Q: Which surface of the arginine repressor does this minibinder cover? Here are the sequences.

Target: MMYTKKRRLEKILELIEKQNIQTQDELVTYLNEAGYNVTQATVSRDIKNLRLVKVALDNNVFVYARSEQTNQKNFDEKLREVFSSSVISINPAGNIIVVKTISGAAQAAASAIDKAGFREIVGSIAGDDTIMIVTKTEKHSEYVCSKLSEMRS

Starting binder: SYPFIYRFIDRVNKVLKSGDVSKEEIKRMIRVLRPLARIIEEDEDKDEESNKLLKAMYRLIYKLERALQ

The predicted pose of the binder on its target:
């Protein structure tokens, strides 16, 4: 049976969502029962890699859970993928940037731009396949355009 | 809720019905749908509306993959 680090990490995330796992030994037990053949040292490294934390479930019960930082990082990566997959072209027009997307994807791509948090952007609107972004100056437009082009790749 | 996802789904359905869509465009639509579905799937505050949307998105991906052959 194929056994990879990725599949093991995915199983850990599944287990902590479905079980109230309080100790590393419990996690080792569940993983070995699932066929992963792991040691406590491996699980300890996996916990650190996944940035798992213990949270209070009730009274004096603490269970492993995902941290907010891990969830935010995965969210940003997926939004960037949406942007890179949907955007056809990015062109400056003075202090305006016109972003063309595949049909129906402009608002999804605009969500990625909003998350990027450009201070240089005064505002933007998104239609069906076009995003219009307004900057204060042409230099700001050139800067934002270059950064959006980097997000595309 | 996710109004921009519903808008994109509606557009993809209309493009499929027209039948005049390139294989490259279909591939792009799948590449956009998959990460959007993952965002919803991994949302800790997912509700019944989100689960219905997720099912609709996976059904749409299936239709698009069939259109590629």
């Amino acid at each position: 049976m194929m056994y990879t680090k990725k599949r093991r990490l995915e199983k850990i995330l599944e287990l902590i969502e479905k079980q109230n796992i309080q100790t590393q030994d419990e996690l080792v037990t569940y993983l070995n029962e699932a066929g992963y053949n792991v040691t406590q040292a491996t699980v300890s490294r996996d916990i650190k890699n996944l940035r798992l934390v213990k949270v209070a479930l009730d009274n004096n019960v603490f269970v492993y859970a995902r941290s907010e930082q891990t969830n935010q990082k995965n969210f940003d990566e997926k939004l960037r993928e949406v942007f890179s997959s949907s955007v056809i072209s990015i062109n400056p027009a003075g202090n305006i940037i016109v972003v063309k997307t595949i049909s129906g994807a402009a608002q999804a791509a605009a969500s990625a731009i909003d998350k990027a948090g450009f201070r240089e952007i005064v505002g933007s609107i998104a239609g069906d396949d076009t995003i219009m972004i307004v900057t204060k100056t042409e230099k700001h437009s050139e800067y934002v355009c270059s950064k959006l082009s980097e997000m595309r790749s | 809720s996710y109004p921009f996802i519903y808008r994109f789904i509606d557009r993809v359905n209309k493009v499929l019905k027209s039948g005049d869509v390139s294989k490259e465009e279909i591939k792009r639509m799948i590449r956009v749908l998959r990460p959007l579905a993952r965002i919803i799937e991994e949302d800790e505050d997912k509700d019944e509306e989100s689960n219905k949307l997720l099912k609709a998105m996976y059904r749409l991906i299936y239709k698009l993959e069939r259109a590629l052959q």

A: It covers a helical stretch and the neighbouring loops. Binder helix 2 lays P35, L36 and I39 along the target helix bearing F75, K78, L79 and V82, while binder R28 hydrogen-bonds to the target backbone. From helix 1, F4, R7, F8 and R11 cover the target between I102 and A108. All structures and binding outcomes here come from computation rather than measurement.

Q: How does the mutant K23R+P35A+E42S compare with the start?

A: It is predicted to bind better and becomes the baseline. Binder A35 keeps proline's contacts with target E81 and V82 but leaves K78. Binder S42 still touches that lysine without glutamate's salt bridge, and position 23 has no steady contact either way. Alanine suits a helix better than proline, which may help, but no edit is isolated.

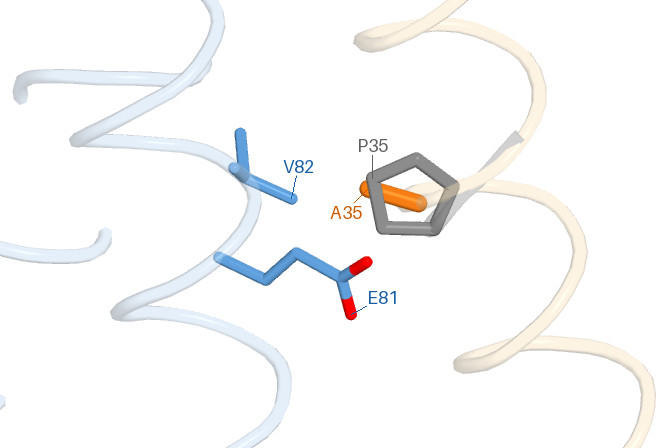
P35A beside target E81 and V82, with the old side chain gray, the new one orange and target residues blue. In every panel, a dashed line is a polar contact in that particular model; the text counts only contacts that most of the models share.

Q: What happens with F8L+R28N+M29S?

A: It underperforms badly in silico, with no reliable placement on the target. In the baseline, binder F8 rests against target I102, G104 and A105, binder R28 bonds to the backbone of target S85 and V87, and binder M29 is peripheral. Shrinking all three plausibly costs both packing and reach.

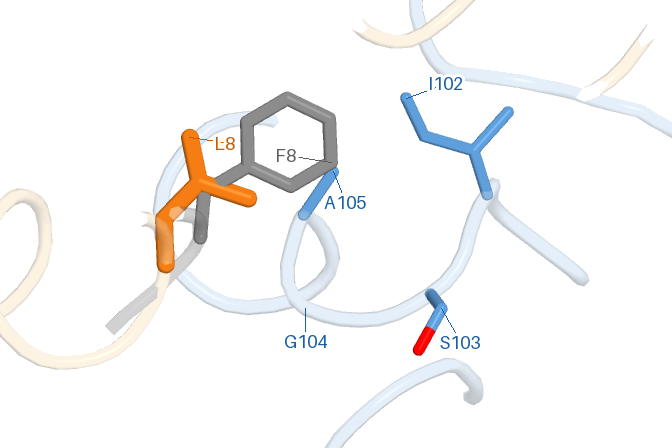
F8L with target I102, S103, G104 and A105.

Q: And R28L+R31K?

A: This mutant is predicted to bind worse, and its position is uncertain. Leucine's side chain cannot make the hydrogen bonds of binder R28, a likelier cause than the conservative edit at R31, which only grazes target S85.

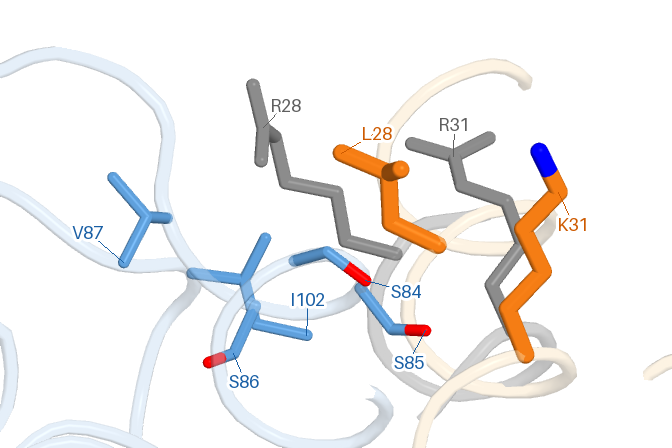
R28L+R31K near target S85, V87 and I102.

Q: What does I39L+D45H do?

A: It is predicted to bind far better, and both edits join the baseline. Binder I39 touches target K78 and L79, whereas L39 also reaches F75 and V82. Leucine branches farther from the backbone and may fit this largely hydrophobic patch better. However, binder position 45 also lets go of target K5, so the credit cannot be divided. Elsewhere, binder R7, D43 and E44 gain contacts with target D128, F75 and N71, respectively.

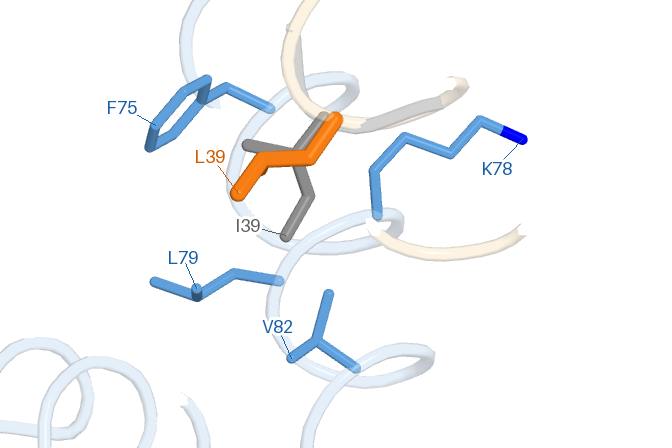
I39L among target F75, K78, L79 and V82, the old binder overlaid on the new pose.

Q: How about Y2Q+R7Q+F8E?

A: Predicted binding is far worse, with no dependable pose. Binder Y2 only brushes target F75, but binder R7 pairs with target D128, and glutamine lacks the charge for that. F8E may cost more, since it puts a carboxylate where an aromatic ring covers target I102, G104 and A105.

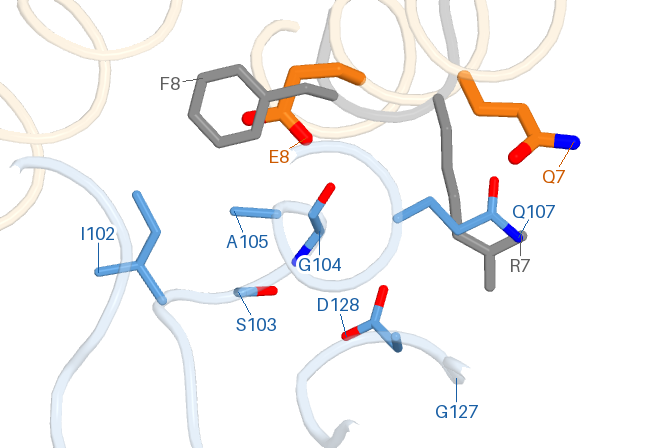
R7Q+F8E with target I102 to A105, Q107 and D128.

Q: What about S42Q alone?

A: It underperforms by a wide margin in silico. Binder S42 lightly skims target N74, F75 and K78, while glutamine settles against K78. Binder E44 gains a salt bridge to target R66, but binder R7 loses its bridge to D128 and binder D43 leaves F75. The longer side chain may shift how the binder sits.

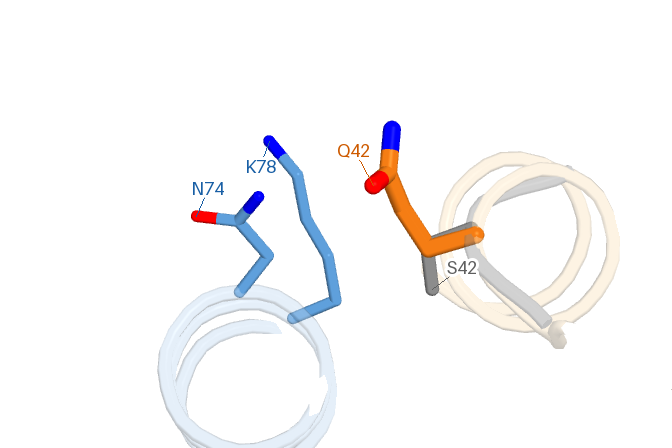
S42Q beside target N74 and K78, the old binder overlaid on the new pose.

Q: How does M29I+L39M fare?

A: It is predicted to bind much worse, and no trustworthy complex emerges. Flexible methionine may fill the patch around target L79 less snugly than binder L39, or beta-branched isoleucine at 29 may disturb binder helix 2. These possibilities cannot be separated.

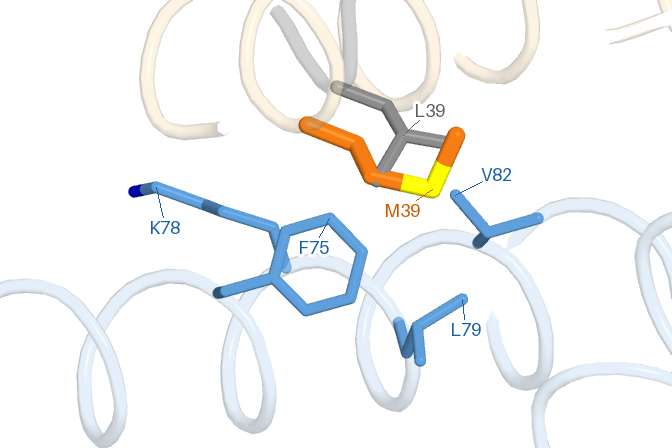
L39M among target F75, K78, L79 and V82.

Q: And R7V+R11N+L36E?

A: In silico it underperforms heavily, without a convincing placement. It removes both binder arginines that pair with target D128, and puts a charge where binder L36 meets target V82. Burying glutamate against valine is usually costly, so that may contribute.

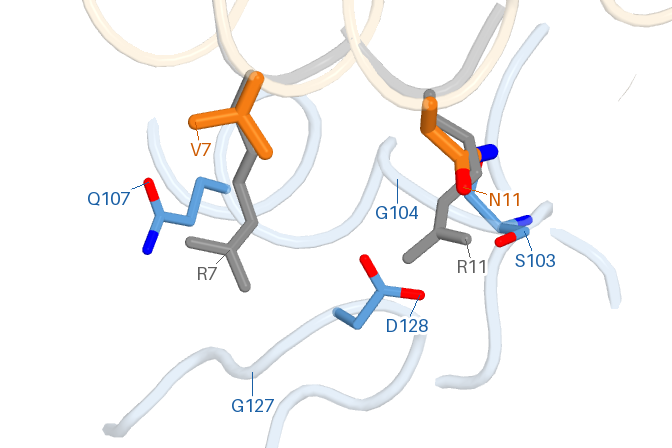
R7V+R11N overlaid on the earlier pose, with target S103, Q107 and D128.

Q: What comes of M29R+A35Y+L36E?

A: The mutant is predicted to bind far worse, and its pose is unresolved. L36E again replaces a hydrophobic partner of target V82, while tyrosine may be too large for the place binder A35 occupies against target E81 and V82. M29R adds a charge near target I102, to unknown effect.

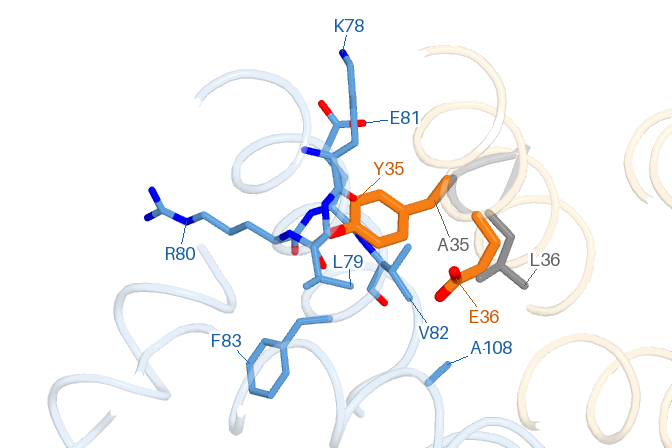
A35Y+L36E overlaid on the earlier pose, with target K78 to F83 and A108.

Q: What does R7G+R38E give?

A: It strongly underperforms the baseline in silico. Binder position 38 trades a salt bridge with target E81 for one with K78, while binder G7 loses arginine's contacts with target Q107 and D128. Glycine may also loosen helix 1. Whatever the cause, the new charge pair does not compensate.

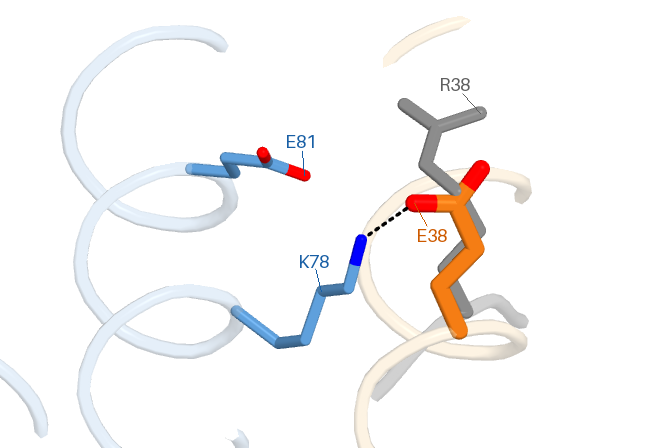
R38E with target K78 and E81.

Q: And R11N+S42E?

A: Much worse binding is predicted, with no reliable pose. Binder R11 hydrogen-bonds to target S103 and pairs with D128, and asparagine is shorter and neutral. Glutamate at binder 42 also resembles the glutamine that fares poorly alone, so R11N need not be the cause.

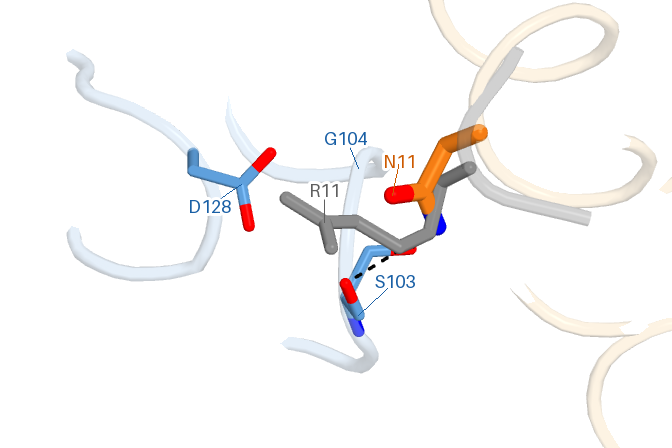
R11N with target S103, G104 and D128.

Q: What is the effect of E44P?

A: It outperforms the baseline in silico and is carried forward. In this binder loop, proline stays against target N71 but gives up glutamate's hydrogen bond, and binder R7 loses its salt bridge to target D128. The contacts do not explain the gain; proline may stiffen the loop in a useful shape.

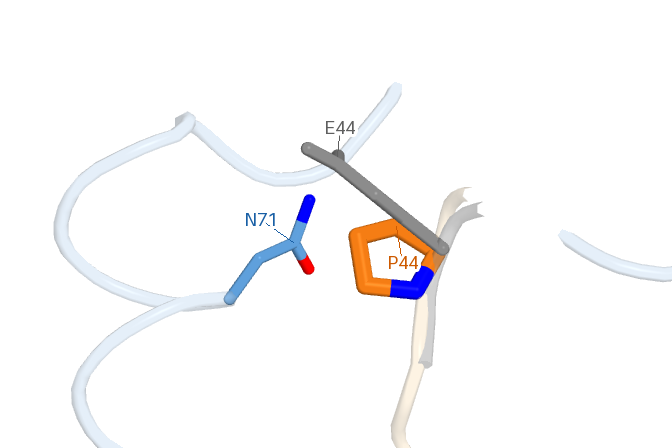
E44P beside target N71.

Q: How does R11S+R28Q compare?

A: It is predicted to bind about equally well, so the baseline stays. Binder S11 still hydrogen-bonds to target S103, though the D128 salt bridge goes. Binder Q28 holds on to target I102 and the S85 backbone, but not V87. Apparently neither arginine is essential when these polar replacements come together.

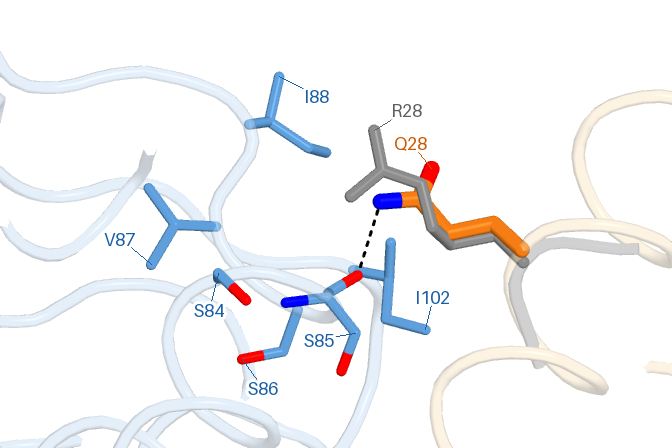
R28Q with target S84 to I88 and I102.

Q: And R11L+P44Y?

A: This one underperforms sharply in silico. Binder L11 touches target S103 without arginine's hydrogen bond or salt bridge, and binder F4 and R7 lose packing against target S111 and Q107, respectively. Binder Y44 still meets target N71. Lost polarity at 11, lost loop stiffness or both could be responsible.

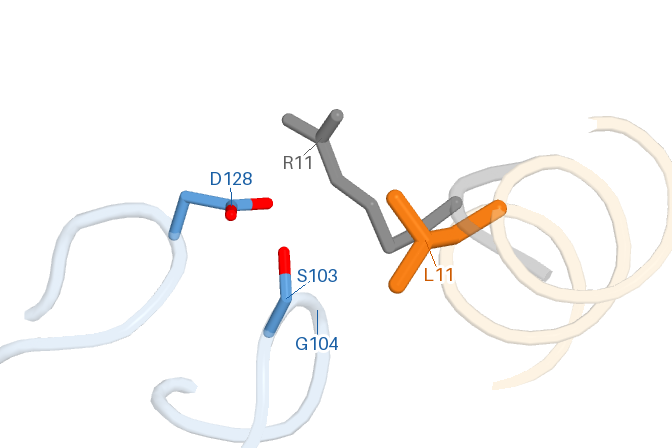
R11L with target S103, G104 and D128.

Q: What about R11I+M29L+A35I?

A: It is predicted to bind far worse and cannot be placed with confidence. Isoleucine at binder 11 offers no polar group to target S103 or D128, and at 35 it may crowd target E81 and V82. The part played by M29L is unclear.

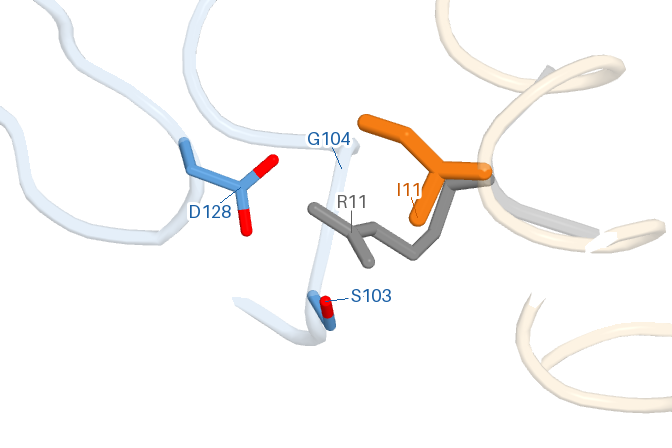
R11I overlaid on the earlier pose, with target S103, G104 and D128.

Q: What happens with R7P+R11H+N51K?

A: It roughly ties the baseline in silico and is not kept. Binder position 7 exchanges target Q107 for G104, binder H11 retains only packing with target S103, and binder 51 has no steady contact before or after. Binder F8 gains a backbone hydrogen bond with target G104, and binder Y2 meets target F75, perhaps offsetting the losses.

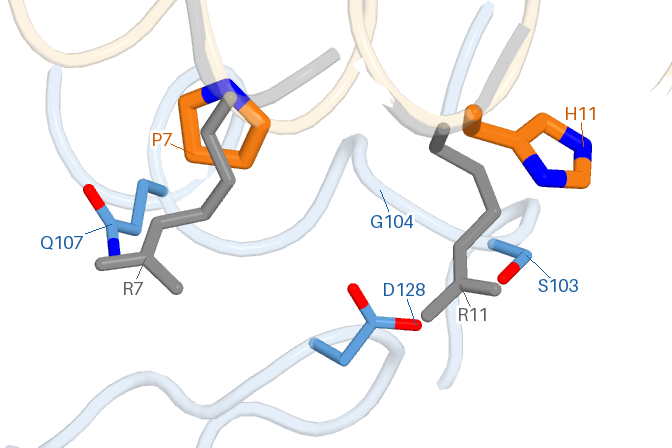
R7P+R11H with target S103, G104, Q107 and D128.

Q: How does S42F fare?

A: It is predicted to bind worse. The ring adds target N74 to serine's contact with K78, but binder R38 now lies close to that lysine. Repulsion between like charges, or simple crowding, may outweigh the added packing.

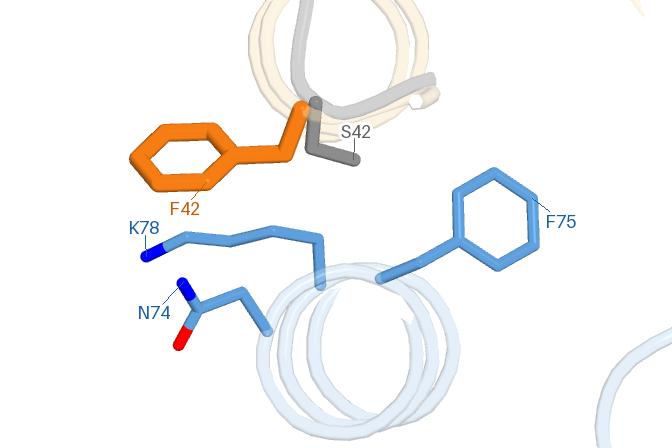
S42F beside target N74, F75 and K78.

Q: Which design comes out best overall?

A: The one carrying K23R+P35A+I39L+E42S+E44P+D45H. It is predicted to bind far better than the start, with a confidently modelled interface.

Its sequence: SYPFIYRFIDRVNKVLKSGDVSREEIKRMIRVLRALARLIESDPHKDEESNKLLKAMYRLIYKLERALQ

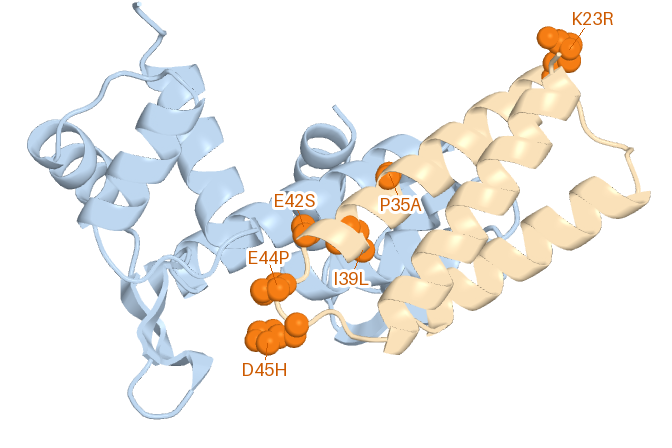
The whole final complex, with the target pale blue, the binder pale orange and side chains that differ from the start as orange spheres.

Q: What does this target want from a binder?

A: The predictions favor hydrophobic cover for target F75, L79 and V82, supplied by binder L36 and L39 with a small A35 alongside. They also favor keeping binder F8 over target I102 to A105, with F4 nearby at Q107 and A108. These are inferences from contacts and combined edits, and F4 is never varied.

Single edits give the clearest evidence: serine is favored over glutamine or phenylalanine at binder 42, and proline over glutamate at 44. Binder 28 appears to need a long hydrogen-bond donor for the target S85 backbone, and binder 11 a polar partner for target S103. Arginine serves at both, with Q28, S11 and H11 tolerated in combination, though asparagine appears only in poorly performing mutants.

The predictions argue against acidic residues at binder 8 or 36, bulk at 35 or 42, and aliphatic side chains at 11 or 28.